Antibody Fv variants against a bacterial acyl-CoA dehydrogenase

The target was a bacterial acyl-CoA dehydrogenase, or possibly one domain of it: MPSFVTDIRSLFREKDVEEMRFAFDLTNYDEVKSNAANIFDRLSDGSMPCDEPWGSDKTTLFRQWMDEGYLP

The starting Fv was: VH: QVQLVQSGAEVKKPGASVKVSCKASGYTFTGNNIHWVRQAPGQGLEWMGWIKPSSGDTNYAQKVQGRVTMTADTSTSTAYMDLRSLRSDDTAVYYCARFEFPEGFDVWGQGTTVTVSS VL: DIVMTQTPLSLSVTPGQPASISCKSSQSVKTSFGADALYWYLQKPGQPPQLLIYEVSKRFSGVPDRFSGSGSGTDFTLKISRVEAEDVGIYYCMQLGSPLGTFGQGTKVEIK

The two are predicted to dock like this:
């Protein structure tokens, strides 16, 4: 079962974290959980990250984490 | 309803400091960054920086780096902007604004006029 | 810092006629999280700014459909299809796609 600390946090690059600090902290469990639906919508439509869109492996893992109750 | 209510107008002398407050209500204060934006008389908007109330993390515009401190008190749901070593060109209306992803600054405070004069 | 350049800086419009405001960024305003972090705000006389457009072209809740945003790369446009008296004010483009946010200079829209 994927967890935020083990599986999800590492999917975000340091540039992703830095560029989004104005809005939320991608290394912070509570903030990623609170924004998960908006984040996933952009990951799944390929608009995010714009320079290196996620493949199905990463988007499936993020979706699974959401579906399984946002394990910390 | 979401509101940001700011402290009242201030008159200061050059070299002094000012601390503007921004009290949030109607939402979970720790869920959103608070940005500060100022506007000198007859001029455009100038972004000053943000604070993340959940952690105290901040980011400041280069022009005010070293003179500004932004803080948040989660027990009172209040953000603060403290600007030191005031100069006459710091005379402005200071706004706080909530950032809501992805929309942007969806709620603004009413503004706080700070006048710096000899 | 990303410089945001608006043109024109002032615009006088006959009621019911269209208006168009250009905003050019000195570099890309894309974030890792997808769409351009490009916003339009309106500041009516004596009021705080209010959000009109986010992500280049999306209207904020309650914004009339006569307002539209477009653009890509570094060139962005706000259009008002039919200017009304209530649209008077100063329009700002704004970016949050770099570590530091920046506003354009503003475009004053007046009714003649």
């Amino acid at each position: 079962m994927p967890s935020f600390v083990t599986d999800i946090r590492s999917l975000f690059r340091e540039k992703d974290v830095e560029e989004m600090r104005f809005a939320f902290d991608l290394t912070n469990y509570d903030e990623v959980k609170s924004n998960a639906a908006n984040i996933f919508d952009r990951l799944s439509d390929g608009s995010m990250p714009c320079d290196e869109p996620w493949g199905s492996d990463k988007t499936t893992l993020f979706r699974q984490w959401m579906d399984e109750g946002y394990l910390p | 309803q979401v509101q940001l209510v700011q402290s009242g107008a201030e008159v200061k002398k050059p070299g002094a400091s000012v601390k503007v407050s921004c009290k949030a209500s109607g939402y979970t204060f720790t869920g959103n960054n608070i940005h500060w934006v100022r506007q000198a008389p007859g001029q455009g908007l100038e972004w000053m920086g943000w604070i993340k109330p959940s952690s105290g993390d901040t980011n400041y515009a280069q022009k005010v780096q070293g003179r500004v401190t932004m803080t948040a008190d989660t027990s009172t749901s209040t953000a603060y902007m403290d600007l030191r070593s005031l100069r006459s060109d710091d005379t402005a209306v200071y706004y706080c604004a909530r950032f809501e992803f992805p929309e942007g600054f969806d709620v603004w405070g009413q503004g706080t006029t700070v006048t710096v004069s000899s | 810092d990303i410089v945001m350049t608006q043109t024109p800086l002032s615009l006088s419009v006959t009621p019911g006629q269209p208006a168009s405001i250009s905003c050019k960024s000195s570099q890309s305003v894309k974030t890792s999280f997808g769409a351009d972090a490009l916003y339009w705000y309106l500041q009516k006389p004596g009021q705080p700014p209010q959000l009109l457009i986010y992500e280049v072209s999306k209207r904020f809740s309650g914004v009339p459909d006569r307002f539209s945003g477009s653009g890509s790369g570094t060139d962005f446009t706000l259009k008002i299809s039919r200017v009304e008296a209530e649209d008077v004010g100063i329009y700002y483009c704004m970016q949050l796609g770099s570590p530091l946010g920046t506003f354009g200079q503003g475009t004053k829209v007046e009714i003649k």

The site centered on target residues E19 to F24, which run from a helix into a loop. Heavy and light chain residues carry the prefixes H: and L:, target residues carry none, and numbering is sequential along each chain. At the start, H:W50, H:F99 and L:L96 surrounded F22, while H:F101 and L:F33 lay against largely nonpolar surfaces that shared M20. Salt bridges joined H:D57 to R21, H:K52 to E31 and L:E55 to R42. All structures and outcomes were computed predictions, and real binding may differ.

In trial 1, H:F101I was evaluated for its effect on binding, and the prediction was unfavorable. The CDR-H3 phenylalanine had rested against M20, A23, F24, N38 and R42. The variant could not be placed reliably on the target, so its contacts were unknown, but a smaller, branched side chain probably could not span that surface.

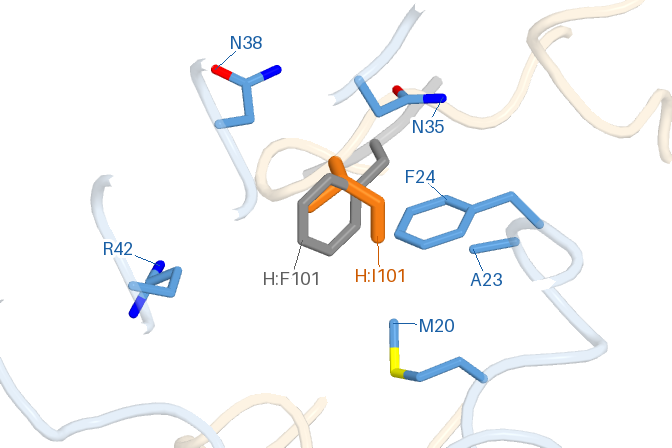
H:F101I beside target M20, F24, N38 and R42, with the old side chain in gray, the new one in orange and target residues in blue. Here and below, any dashes link polar atoms that lie close in one sampled model; some don't hold up in repeat predictions, and the text doesn't count them.

In trial 2, the variant with H:S54Y and H:F101M was a worse predicted binder than the working design, still the starting Fv. The mutations removed both the serine that hydrogen-bonded to E31 and the CDR-H3 ring. No dependable bound arrangement emerged, and the cost could not be divided between them.

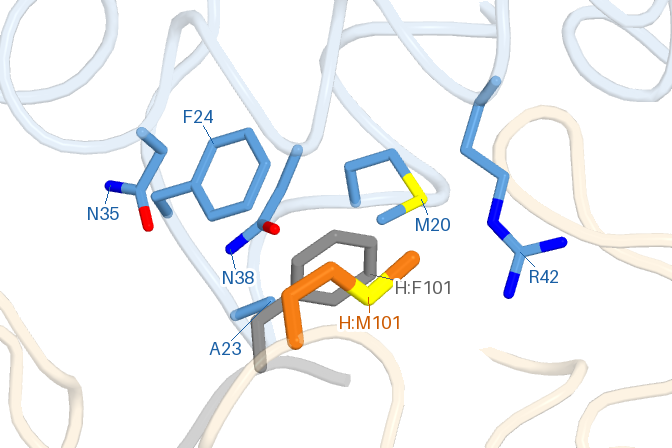
H:F101M beside target M20, A23, F24, N38 and R42.

In trial 3, the predicted affinity of the H:D57Q and H:F101L variant came out behind that of the working design. Glutamine lacks the charge with which H:D57 paired with R21, and leucine is hydrophobic but has no flat aromatic face. Either loss could have mattered, as the modelled complex was too uncertain to interpret.

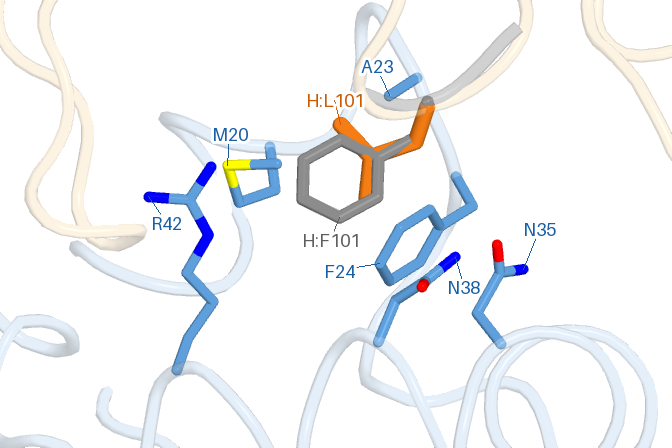
H:F101L beside target M20, A23, F24, N38 and R42.

In trial 4, the predicted effect of L:A35P on binding was strongly favorable. The CDR-L1 alanine had only grazed R42 and S47, whereas proline packed against M48. Nearby, L:S32 gained packing and a backbone hydrogen bond with D51, and the L:F33 backbone bonded to E19, although H:K52 lost contact with D25. Proline restricts the backbone and may have held the loop in a shape suited to the target. The mutation was carried forward.

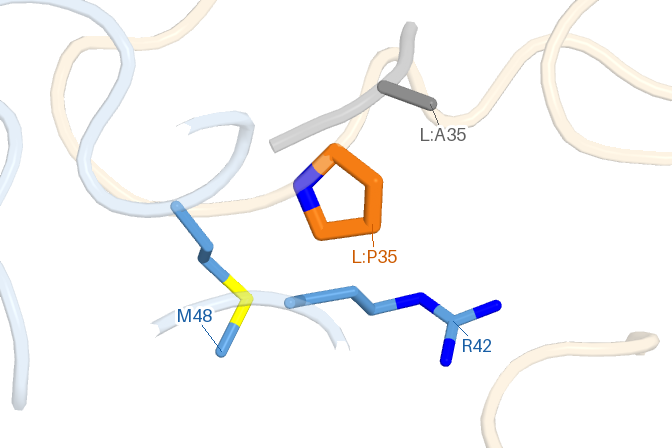
L:A35P with target R42 and M48.

In trial 5, the H:W50R variant was modelled as a far worse binder than the working design. Tryptophan had lain against R21 and F22, but arginine scarcely reached R21, a residue of like charge. Hydrogen bonds from H:N33 and H:H35 to the backbone of this segment also disappeared, despite a new one to A23, suggesting that the indole helped seat the target loop.

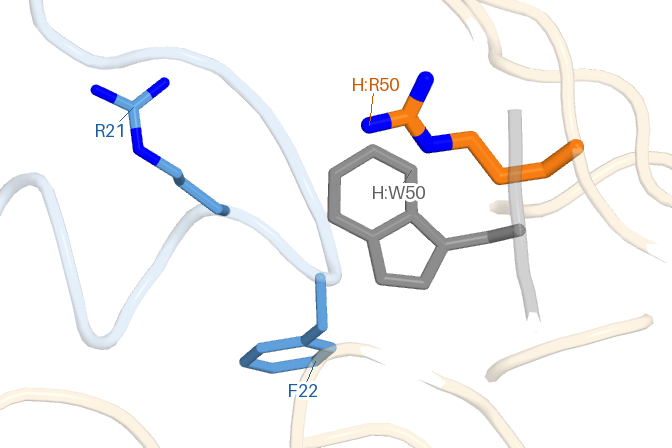
H:W50R with target R21 and F22.

In trial 6, the computed affinity of the L:G34I variant came out about even with the working design. Glycine had made marginal contact with E19, M20, M48 and C50. Isoleucine packed against M20 and F22, and L:F33 gained a backbone hydrogen bond with C50. The contacts did not explain the lack of benefit, and the mutation was not kept.

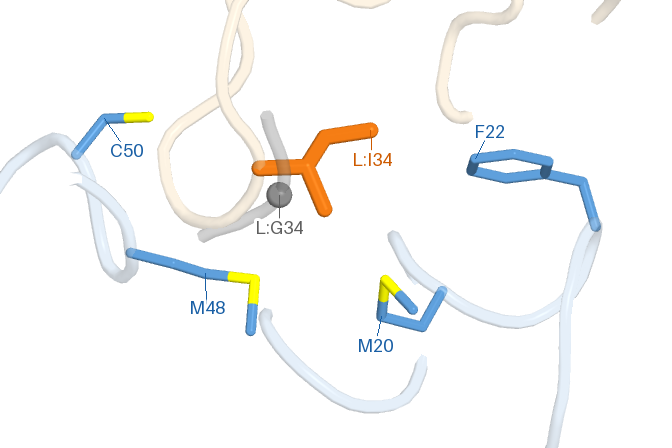
L:G34I among target M20, F22, M48 and C50.

In trial 7, L:A37L was predicted to be unfavorable for binding. Leucine turned a glancing contact with F22 into full packing, while L:S32 lost contact with K15. Extra bulk beside an already surrounded F22 may have displaced CDR-L1.

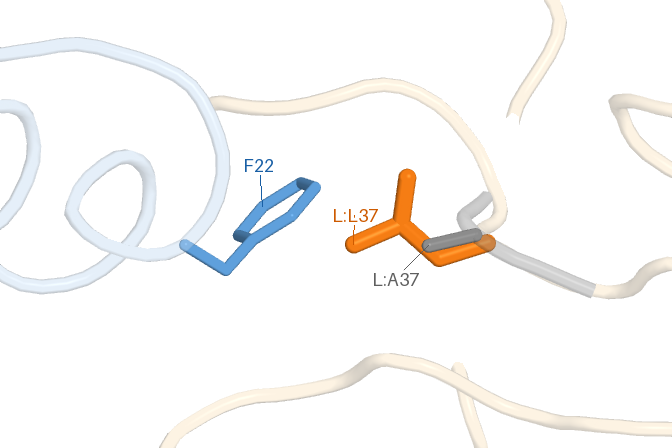
L:A37L next to target F22.

In trial 8, the variant with L:K30W and L:Y54E was expected to bind less well than the working design. The lysine had brushed C50 and the framework tyrosine R42, but neither replacement held a steady contact, so the glutamate found no salt bridge. L:P35 also came away from M48 and L:S32 from K15. Neither mutation was tested alone.

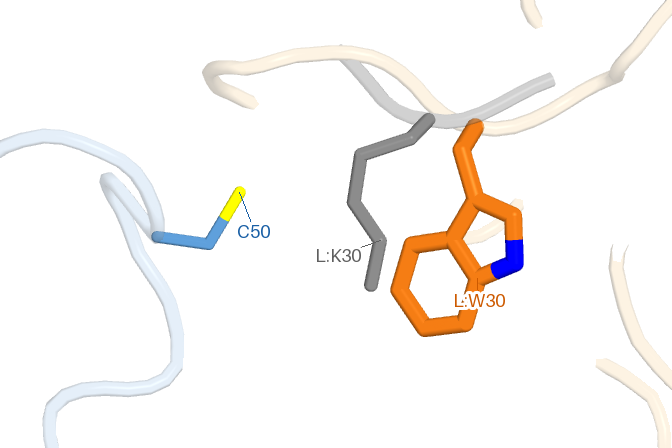
L:K30W next to target C50.

In trial 9, the predicted affinity of the H:P102H and L:Y54K variant fell far behind. Histidine kept the proline's packing against N38 and R42 and added hydrogen bonds to both. Lysine lost the tyrosine's faint contact with R42, and the CDR-L1 contacts of L:P35 with M48 and L:S32 with K15 were again absent. A looser CDR-H3 or added positive charge near R42 may have outweighed the new bonds.

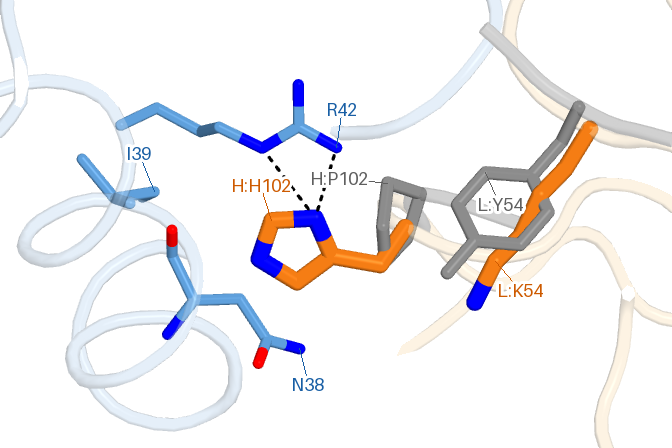
H:P102H and L:Y54K with target N38, I39 and R42.

In trial 10, L:E55D and L:L96Y were evaluated together, and the binding prediction was unfavorable. Aspartate preserved the salt bridge to R42, and tyrosine the packing against F22. Elsewhere H:K52 gained contacts, but H:T58 lost R21, L:S32 lost K15 and L:P35 lost M48. The shorter acid or the larger ring may have shifted the overall fit.

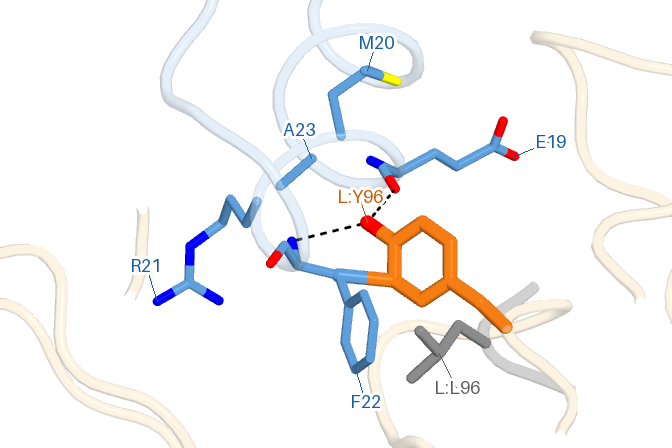
L:L96Y beside target residues E19 to A23.

In trial 11, the H:W50D variant was a worse predicted binder than the working design. Aspartate made no lasting contact where tryptophan had covered R21 and F22. Two hydrogen bonds to their backbone were lost, as was the salt bridge from H:K52 to E31. Since both charges fared poorly here, loss of the aromatic surface was the likely common cause.

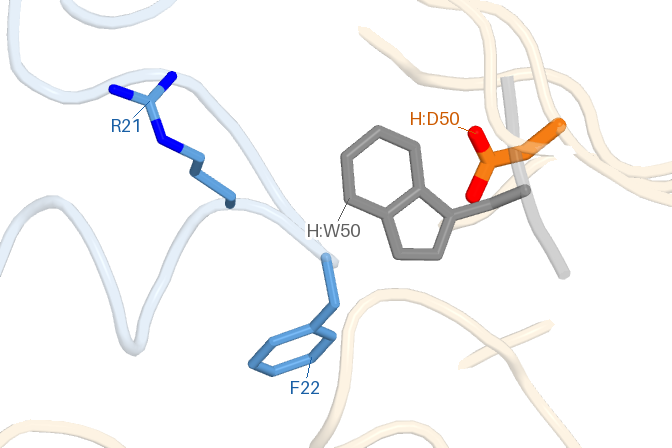
H:W50D with target R21 and F22.

In trial 12, the modelled affinity of the L:Y39F variant was roughly level with the working design. Tyrosine had only skimmed F22, and phenylalanine made no consistent contact, so the hydroxyl appeared dispensable. L:P35 lost M48 here too, which suggested that this loss alone did not explain the earlier declines. Tyrosine was retained.

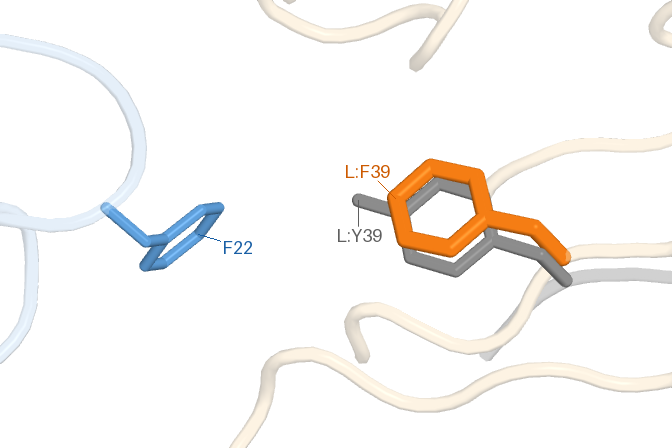
L:Y39F next to target F22.

In trial 13, the predicted effect of H:K52L on binding was neutral. The lysine's salt bridge and packing with E31 gave way to leucine packing against F24. The nonpolar contact may have compensated for the charge pair, and the working design was unchanged.

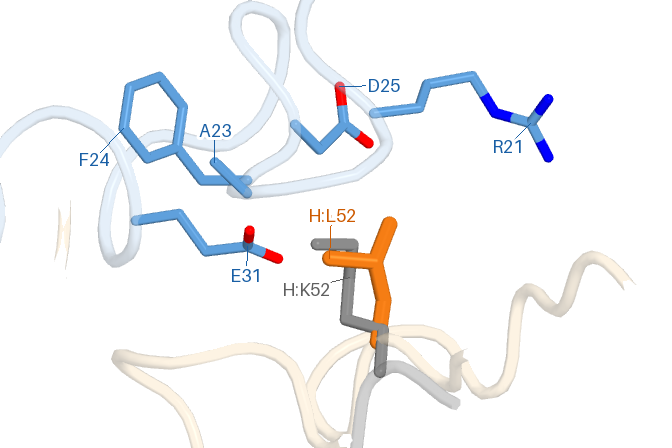
H:K52L among target R21, A23, F24, D25 and E31.

In trial 14, the H:F101A variant was predicted to bind far worse than the working design. Alanine kept the contact with F24 and the backbone hydrogen bond to N38, but gave up packing against M20, A23, N38, R42 and M48. The value of this position therefore seemed to lie in the ring's broad coverage.

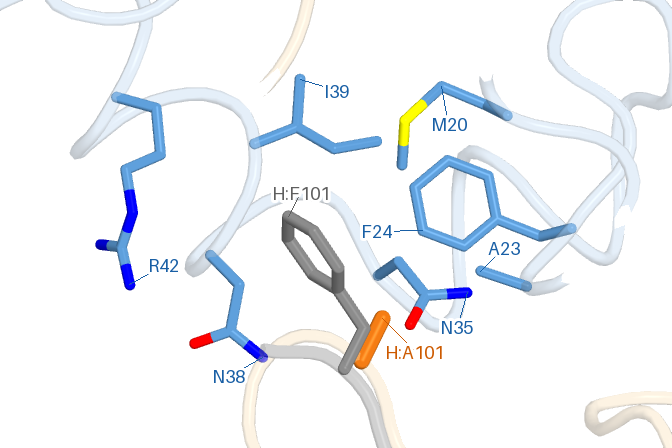
H:F101A beside target M20, A23, F24, N38 and R42.

In trial 15, the computed affinity of the H:F99M and L:G34M variant came out ahead. H:M99 packed against F22 and A23 as phenylalanine had, while L:M34 replaced the glycine's marginal contacts with packing against M20 and F22. L:F33 gained a backbone hydrogen bond with C50, and L:P35 reached S47. This trial did not separate the two mutations, and both entered the working design.

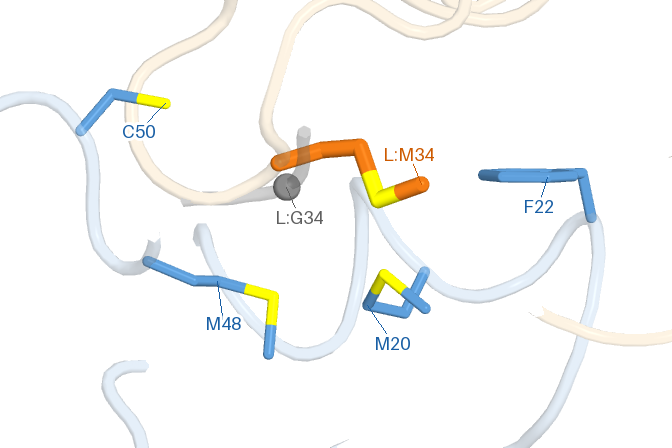
L:G34M among target M20, F22, M48 and C50.

In trial 16, H:W50D and H:F101S were evaluated together, and the binding prediction was strongly unfavorable. Small polar groups replaced one ring that had covered R21 and F22 and another that had covered M20, F24, N38 and R42. No reliable complex was obtained, but the outcome agreed with the single mutations at both positions.

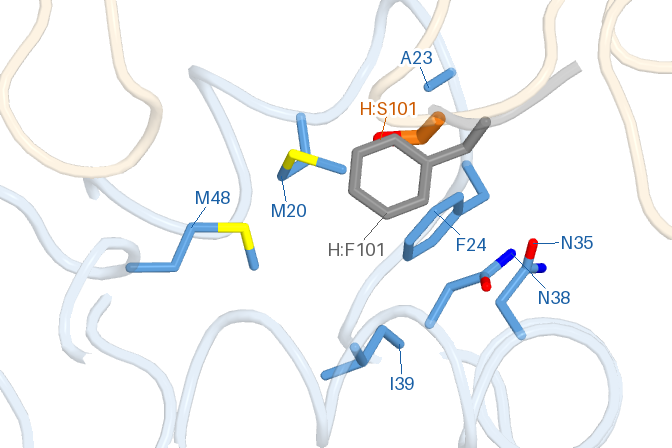
H:F101S beside target M20, F24, N38 and M48.

In trial 17, the L:M34G reversion gave a worse predicted binder than the working design. Packing against M20 and F22 dwindled to the glycine's faint contacts, and L:P35 lost S47. Because H:M99 remained, this isolated a contribution from L:M34, which was kept. Isoleucine had reached the same residues without benefit, so the flexible methionine may have fitted more easily, or its benefit may have depended on H:M99.

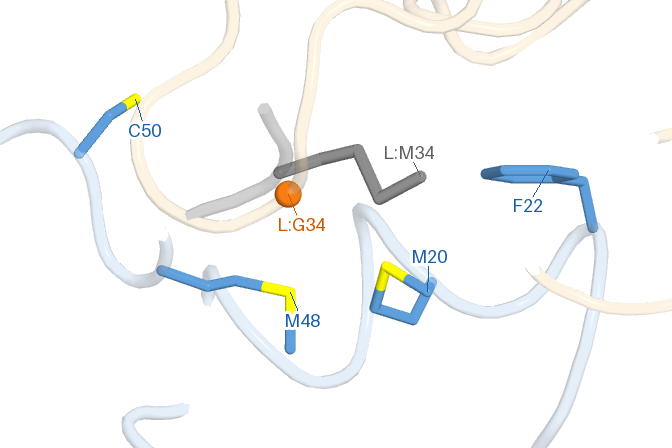
L:M34G among target M20, F22, M48 and C50.

In trial 18, the predicted affinity of the H:G31L variant came out ahead of the working design. The CDR-H1 glycine had made no stable contact, whereas leucine lay against D30, E31 and S34, and H:K52 gained packing with F24 and D25. Even polar helical residues expose carbon surface, which leucine probably used to extend the interface. The mutation was kept.

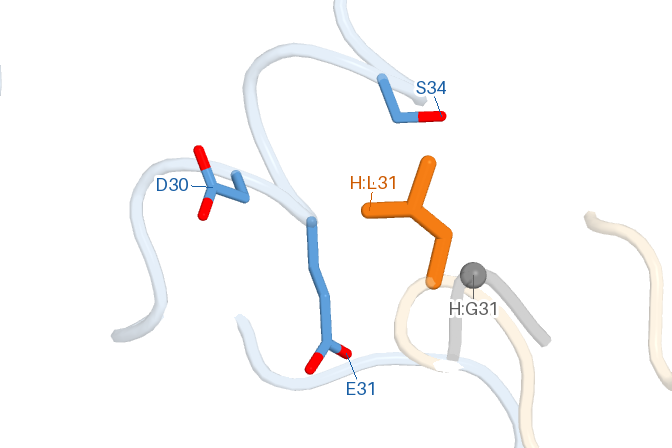
H:G31L with target D30, E31 and S34.

The best design overall carried H:G31L, H:F99M, L:G34M and L:A35P and was predicted to bind far better than the start, with a confidently modelled interface. Its sequence was: VH: QVQLVQSGAEVKKPGASVKVSCKASGYTFTLNNIHWVRQAPGQGLEWMGWIKPSSGDTNYAQKVQGRVTMTADTSTSTAYMDLRSLRSDDTAVYYCARMEFPEGFDVWGQGTTVTVSS VL: DIVMTQTPLSLSVTPGQPASISCKSSQSVKTSFMPDALYWYLQKPGQPPQLLIYEVSKRFSGVPDRFSGSGSGTDFTLKISRVEAEDVGIYYCMQLGSPLGTFGQGTKVEIK

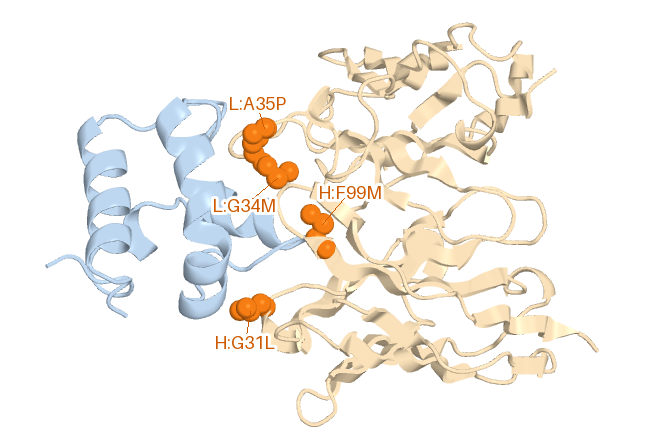
The final complex, with the target in pale blue, the binder in pale orange and the side chains that differ from the start as orange spheres.

Overall, the predictions favored large aromatic side chains at two positions: H:W50 against R21 and F22, and H:F101 across M20, F24, N38 and R42. In CDR-L1 they favored the rigid L:P35 against S47 and M48 and the flexible, nonpolar L:M34 against M20 and F22, beside the extensively packed L:F33. H:L31 usefully extended the interface, and either phenylalanine or methionine at H:99 covered F22 and A23. The best design also retained hydrogen bonds from H:N33 and H:H35 to the target backbone and acidic partners for R21 and R42, although none was tested in isolation. The salt bridge to E31 was replaceable.

The predictions disfavored charged residues at H:50, smaller nonaromatic ones at H:101 and the added bulk of leucine at L:37. They also disfavored both pairs that put a charge at L:54, and L:E55D combined with L:L96Y. New contacts did not guarantee better predicted binding, and the gains came where nonpolar packing was added with both aromatic anchors intact.